# A nanobody on the helical face of a DUF218 domain

The surface our nanobody covered was mostly helical: a patch of leucines, with glutamates and lysines beside it and loops at its rim. It belonged to a DUF218 domain from Legionellaceae. Every structure here was computed, and every verdict came from a prediction about the interface, with no affinity measured.

The target: MENIILILGSYNNDHGELSHIAISRLMKGISDYKEHINSKILITGGCGDHFNRTDKPHTFYAKRFLMENKISRDDILGEVESTYTLEDALLAKEVIDKHSPEKIIIVTSDFHMSRVQFIFNSIFNNYQLQYSAATTCVSTEEYNVILSQEEKKLEAIKQKIKGYPNGIPCY

The starting nanobody: QVQLQESGGGLVQAGGSLRLSCAVSGIDENFRLSYWYRQAPGKQRELVAIITRSGTTFYADSAKGRFTISRDNTKNTVYLQMDNLKPEDTAVYYCNAKLNSREYWGQGTQVTVSS

Folding the sequences together gives this model.
């Protein structure tokens, strides 16, 4: 295969319904999949109180969404049961190294991109990376809250400090 | 019952070395992710290093170039080799690991680096 489309997981509610953020990432990933021949899809997201409190991983719901949008099961490489962004990268690398793609297209939300690039450039330094941003359609007030949280998380990982401020995992 | 037990801590002079071990019992499968954390008195617990089942590693900046995380899957054990130790490395060191949806912590081992 030439390309792996890596779609980073987001939120689902306690009934397994994907958030608007999760759906925007999946739709952007489907668009990238359609634009690149010989592409396979890899999805991330396990269970955790801050994003998925159900007994199935976030990837279960994401995979169902992909298949409902006509992505063949054979084109879904796997599911990575990660709980935060650093784990997304580390666990995805284990899968990706087995396939040796020519390029990895990393799909995440526009607000999350700075932190994702910082982490993935460090861990996937032996691969050709392309970043694909999904547009986040929320109120300006909600977007500013999300950005503020992302800025804190980015600063924490840049300093490599392991504080758990307010229950949010560093990295 | 799955249990993680750290060992290998102690008192060491600055510039010295220690090797910590985290032995896993109660399970035959190796963890997908294994971590070393540390916590100095009055400070928040911080990440030191991560290793995956396949051997991919990640280091905090404070550990790069001095510490090496490794694993022996046949013994179900994770190690932290700490070289060129400094007084600021004094902390309780914890191993942590994840399997499926469960997270496991050891009780910690004290490392004290004297000047």

Numbering runs sequentially along each chain and follows no antibody scheme. Each step made one or more replacements in the template, meaning the best design so far.

## The leucine patch and its flanking glutamates

With p.Ile50Thr, p.Ser54Ile and p.Lys98Tyr in place, the binder was predicted to underperform the template by far. Binder Ile50 had rested on target Leu86 and Leu90, Ser54 had hydrogen-bonded to target Glu94, and Lys98 had made a hydrogen bond to target Thr83 and a salt bridge to Glu87. The variant had no reliable pose, and any of the three replacements could have been responsible.

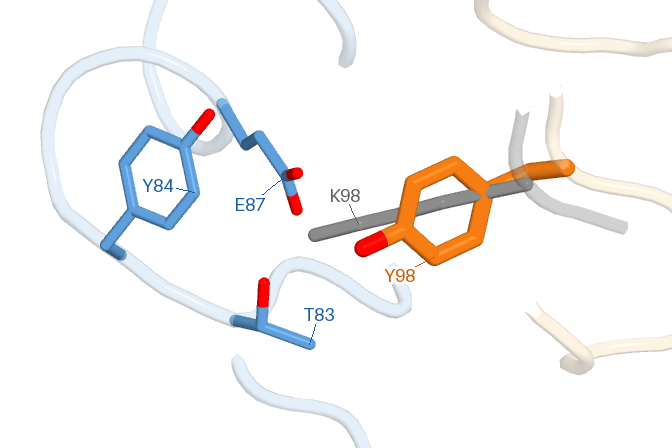
Here p.Lys98Tyr is laid onto the earlier pose, with the old side chain gray, the new one orange, and target Thr83, Tyr84 and Glu87 blue. Dashes in these pictures mark polar contacts in a single prediction; some don't hold up in repeat predictions, and the text doesn't count them.

Judged against the template, p.Leu33Ala conferred diminished predicted binding. This CDR1 leucine had lain against target Glu87, Leu90 and Leu91, whereas alanine only grazed Leu91. The pose shifted, bringing binder Tyr35 against target Glu87 and binder Lys64 against target Tyr164, but that apparently could not make up for the lost nonpolar surface.

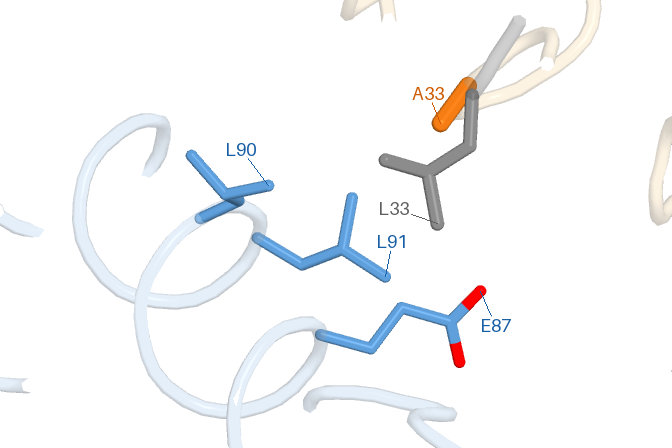
The site of p.Leu33Ala, facing target Glu87, Leu90 and Leu91.

Predicted affinity for the variant with p.Arg32Leu and p.Thr56Val went up, and it became the template. In CDR1, arginine had brushed target Glu81 and Leu91, and leucine brushed only Leu91. In CDR2, threonine had scarcely reached target Leu90 and Lys93, while valine packed against Lys93 and Glu94, although binder Thr52 lost its packing there on Glu94. Charged side chains have carbon stems that can suit a valine, which may explain the gain, but neither replacement was tried alone.

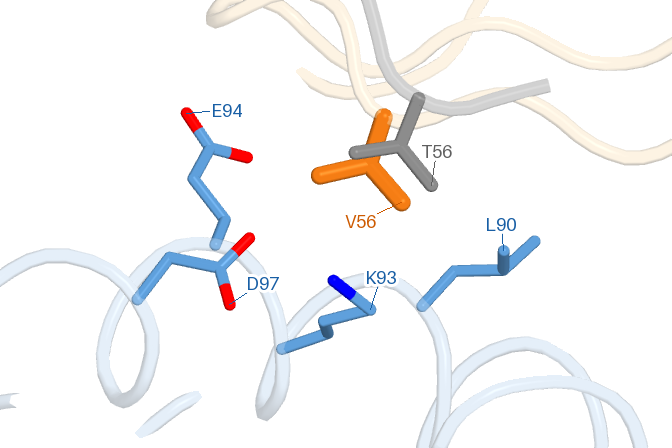
A view of p.Thr56Val among target Leu90, Lys93, Glu94 and Asp97.

Predicted binding after p.Leu32Met and p.Lys98Gly was, tentatively, unchanged, so the template stayed. Glycine gave up the CDR3 lysine's bonds to target Thr83 and Glu87. Methionine traded a light touch on target Leu91 for packing against Glu87, and the binder took a different pose. That rearrangement may have offset the missing salt bridge.

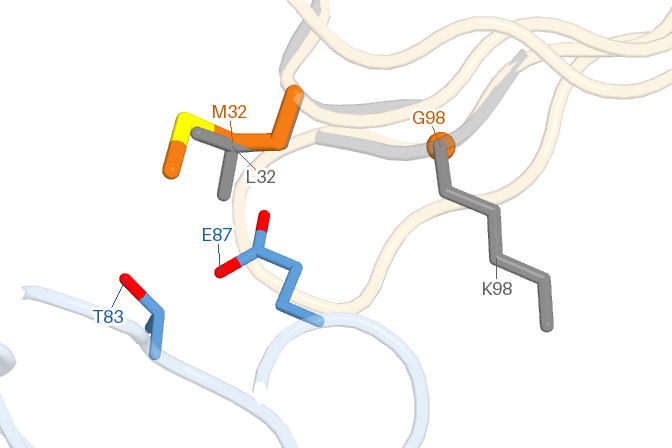
Both p.Lys98Gly and p.Leu32Met near target Thr83 and Glu87, with the old binder laid onto the new pose.

## The center of the interface

Had the binder taken on p.Leu33Ile, p.Arg53Asp and p.Phe58Trp, the expected result would have been a large loss of binding. Binder Leu33 had packed against target Glu87 and Leu91, Arg53 had grazed target Glu94, and Phe58 had covered target Leu86, Leu90 and Ile123. No dependable pose emerged. The reshaped hydrophobic side chains may have fitted poorly, or the aspartate may have been repelled by target Glu94.

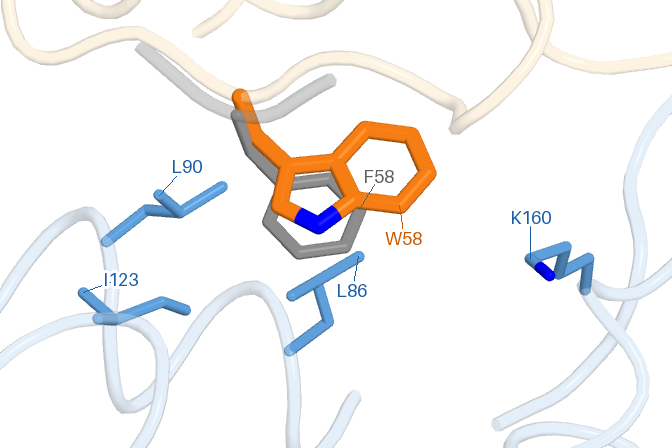
The site of p.Phe58Trp, with target Leu86, Leu90, Ile123 and Lys160.

With p.Leu33His and p.Tyr35Arg in place, the modelled binder appeared to fall far short of the template. In CDR1, Leu33 had leaned on target Glu87 and Leu91, and Tyr35 had hydrogen-bonded to that same glutamate. An arginine near a glutamate sounds attractive, yet the variant could not be placed with confidence. Burying polar groups beside the target's leucines may have cost too much.

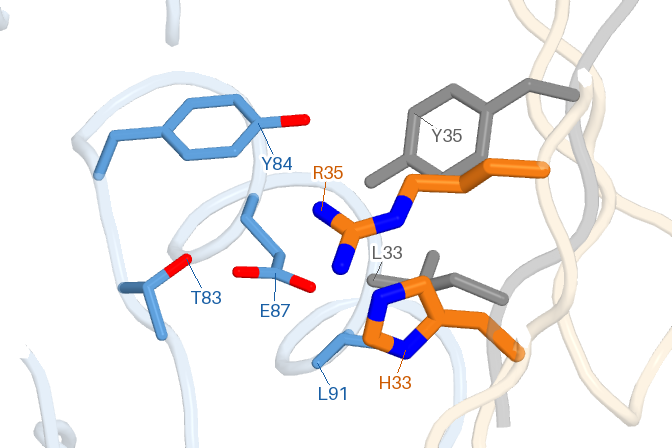
Both p.Leu33His and p.Tyr35Arg, opposite target Thr83, Tyr84, Glu87 and Leu91.

Judged against the template, p.Leu32Phe with p.Ile50Tyr conferred greatly diminished binding in the prediction. Binder Leu32 had only skimmed target Leu91, but Ile50, in CDR2, had sat directly on target Leu86 and Leu90. A tyrosine ring might have crowded that spot, though two replacements and no trustworthy pose left the cause open.

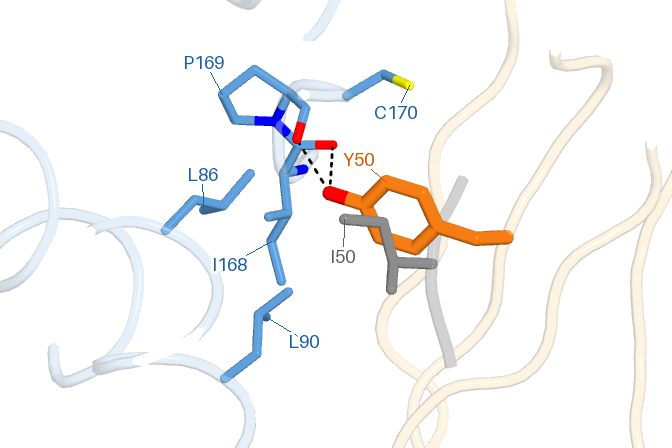
A view of p.Ile50Tyr with target Leu86, Leu90, Ile168, Pro169 and Cys170.

## Around target Glu94 and Glu87

Predicted affinity for the p.Ser54Arg variant went up, and this CDR2 replacement was carried forward. Arginine lost serine's side-chain hydrogen bond to target Glu94, kept the backbone bond and the packing, and reached on to lie against target Lys98 despite their like charges. Binder Thr52 also gained packing on target Leu91, and binder Arg53 a backbone hydrogen bond to target Glu94. Perhaps the longer side chain helped seat the whole loop.

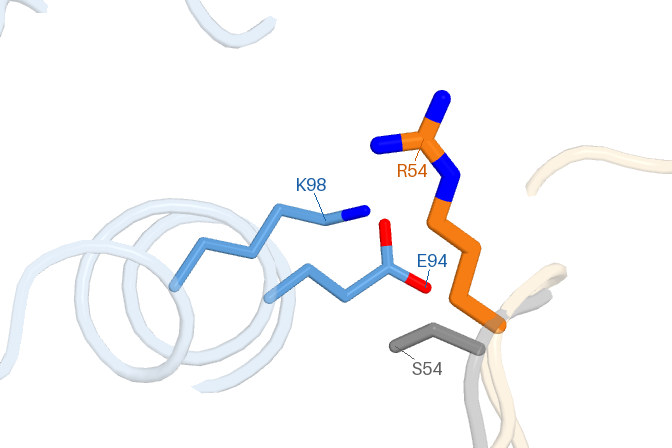
The site of p.Ser54Arg beside target Glu94 and Lys98.

Computed binding after p.Leu32Val and p.Leu33Tyr was, tentatively, much reduced. Both binder leucines had by now been packing against target Leu91, and Leu33 against target Glu87 too. The variant found no convincing pose. Tyrosine may have been too bulky for its place, or valine too short to keep contact.

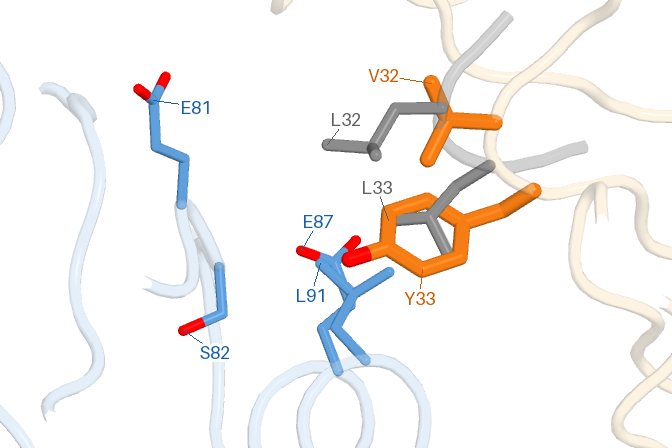
Both p.Leu33Tyr and p.Leu32Val, with target Glu81, Ser82, Glu87 and Leu91.

When the binder took on p.Gly55Tyr, p.Lys98Arg and p.Asn100Arg, the result was a predicted improvement in binding, and all three entered the template. Binder Tyr55, like the glycine, merely brushed target Glu94. Binder Arg98 kept the salt bridge to target Glu87 but dropped the hydrogen bond to Thr83. Neither residue at binder position 100 made a lasting contact, and binder Arg54 stopped packing against target Lys98. These contacts did not explain the gain.

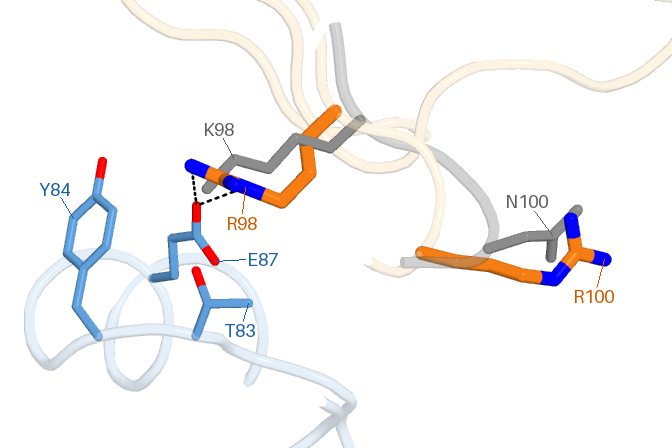
Both p.Lys98Arg and p.Asn100Arg, with target Thr83, Tyr84 and Glu87.

With p.Arg54Pro and p.Arg98Ser in place, the binder was predicted to trail the template badly. Proline, which has no amide hydrogen, lost the backbone bond and packing with target Glu94 and just grazed Leu91. Serine lost the salt bridge to target Glu87 and hardly reached Lys160. As the pose shifted, binder Leu33 left target Glu87 and Leu91, and binder Tyr35 lost its hydrogen bond to that glutamate. New packing, by Leu32 on target Thr83 and Tyr35 on target Leu86 and Lys160, seemed poor compensation for releasing both glutamates at once.

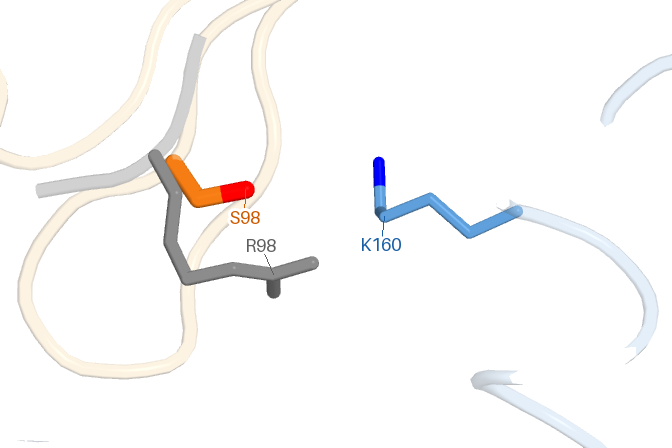
A view of p.Arg98Ser and target Lys160, with the old binder laid onto the new pose.

## The hydrophobic surface around target Leu90

Judged against the template, p.Tyr35Ile, p.Val56Leu and p.Phe58Val conferred far weaker predicted binding. Binder Tyr35 had hydrogen-bonded to target Tyr84 and Glu87, Val56 had lain on target Lys93 and Glu94, and Phe58 had spanned target Leu90, Ile123 and Ile161. There was no credible new pose to inspect. Still, isoleucine has no hydroxyl and valine lacks a ring's reach, so either loss could have contributed.

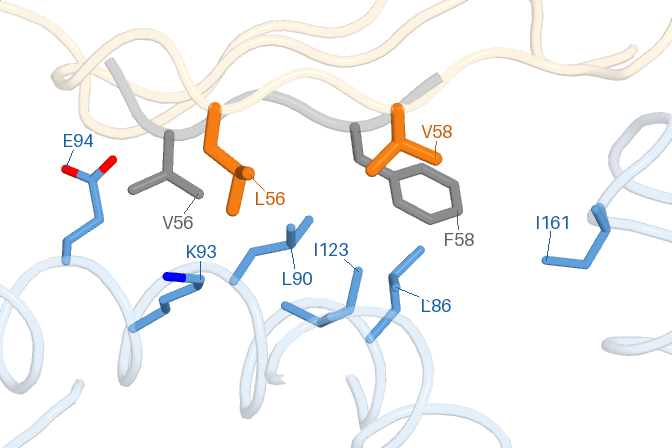
Both p.Val56Leu and p.Phe58Val, among target Leu86, Leu90, Lys93, Glu94, Ile123 and Ile161.

Predicted affinity for the p.Ile50Asn variant went down sharply. Where isoleucine had packed against target Leu86 and Leu90, asparagine made only glancing contact with Leu90. The pose shifted, and binder Arg98 picked up a hydrogen bond to the backbone of target Glu81. This step isolated position 50, and suggested that an amide, which needs hydrogen-bond partners, was poorly matched to two leucines.

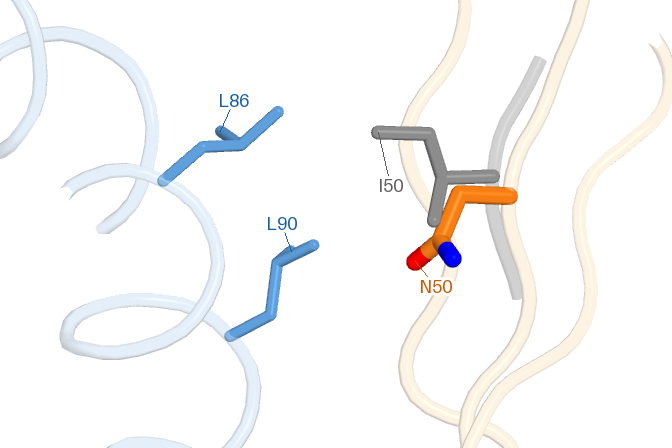
The site of p.Ile50Asn, facing target Leu86 and Leu90.

## The edges of CDR1 and CDR2

Predicted binding after p.Phe31Pro was, tentatively, improved, and the proline joined the template. Neither residue at this CDR1 position held a steady contact with the target, so contacts offered no explanation. Proline restricts the backbone, and it may have steadied the loop just ahead of binder Leu32 and Leu33.

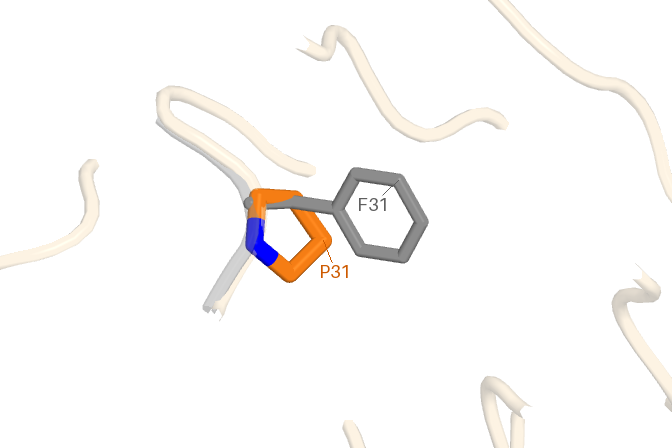
The site of p.Phe31Pro, with no target residue near enough to draw.

Had the binder taken on p.Arg54Leu, the expected result would have been essentially no change in binding, so arginine stayed. Leucine kept the backbone hydrogen bond and packing with target Glu94 and removed the like charge near target Lys98. Elsewhere, binder Phe58 lost its packing on target Ile161, as did binder Asp61 on target Lys162. Positive charge at position 54 therefore seemed dispensable.

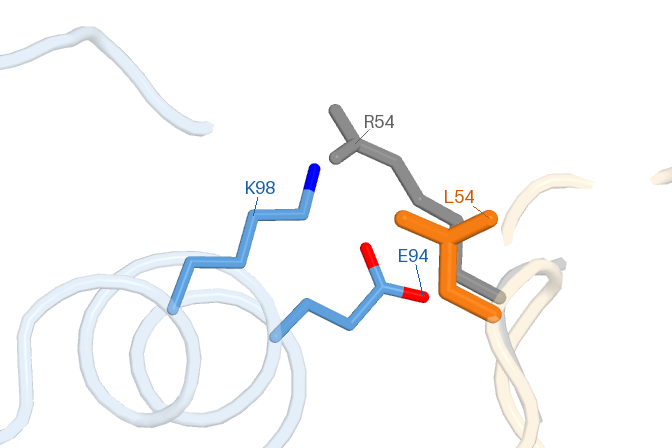
A view of p.Arg54Leu beside target Glu94 and Lys98.

## The whole interface

The best design carried p.Phe31Pro, p.Arg32Leu, p.Ser54Arg, p.Gly55Tyr, p.Thr56Val, p.Lys98Arg and p.Asn100Arg. It was predicted to bind far better than the starting nanobody, through a confidently modelled interface.

Its sequence: QVQLQESGGGLVQAGGSLRLSCAVSGIDENPLLSYWYRQAPGKQRELVAIITRRYVTFYADSAKGRFTISRDNTKNTVYLQMDNLKPEDTAVYYCNARLRSREYWGQGTQVTVSS

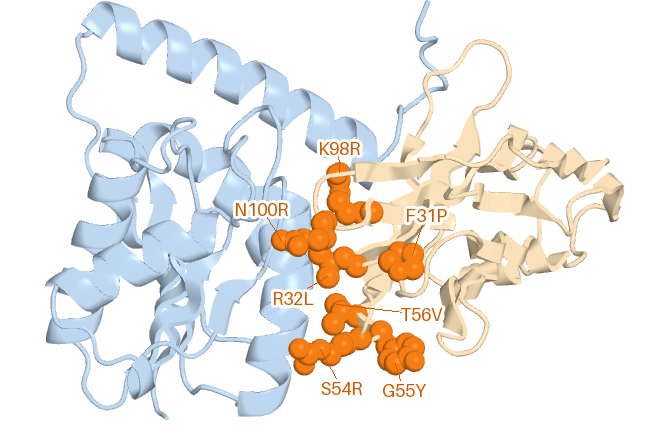
The final complex, with the target pale blue, the binder pale orange, and side chains that differ from the start as orange spheres.

So what did this target want? The predictions favored a hydrophobic center: binder Leu33 and Ile50 over the patch of target Leu86, Leu90 and Leu91, with binder Phe58 extending it toward target Ile123 and Ile161. Single replacements supported the two aliphatic residues, whereas Phe58 was only ever changed in company.

Around that center, they favored a partner for each glutamate. Target Glu87 took a hydrogen bond from binder Tyr35 and a salt bridge from lysine or arginine at binder position 98, although one differently posed variant held level without that bridge. Target Glu94 took hydrogen bonds from binder Thr52 and the backbone of residues 53 and 54, with Val56 alongside, and arginine and leucine served about equally at 54. In the final model, target Glu81 also met binder Leu32 and formed a salt bridge with binder Arg100.

The predictions argued against shrinking binder Leu33 or making Ile50 polar. More cautiously, because those replacements came in groups, they also argued against rings at positions 33 and 50, against giving up Tyr35 or Phe58, and against loosening the hold on target Glu87 and Glu94 together.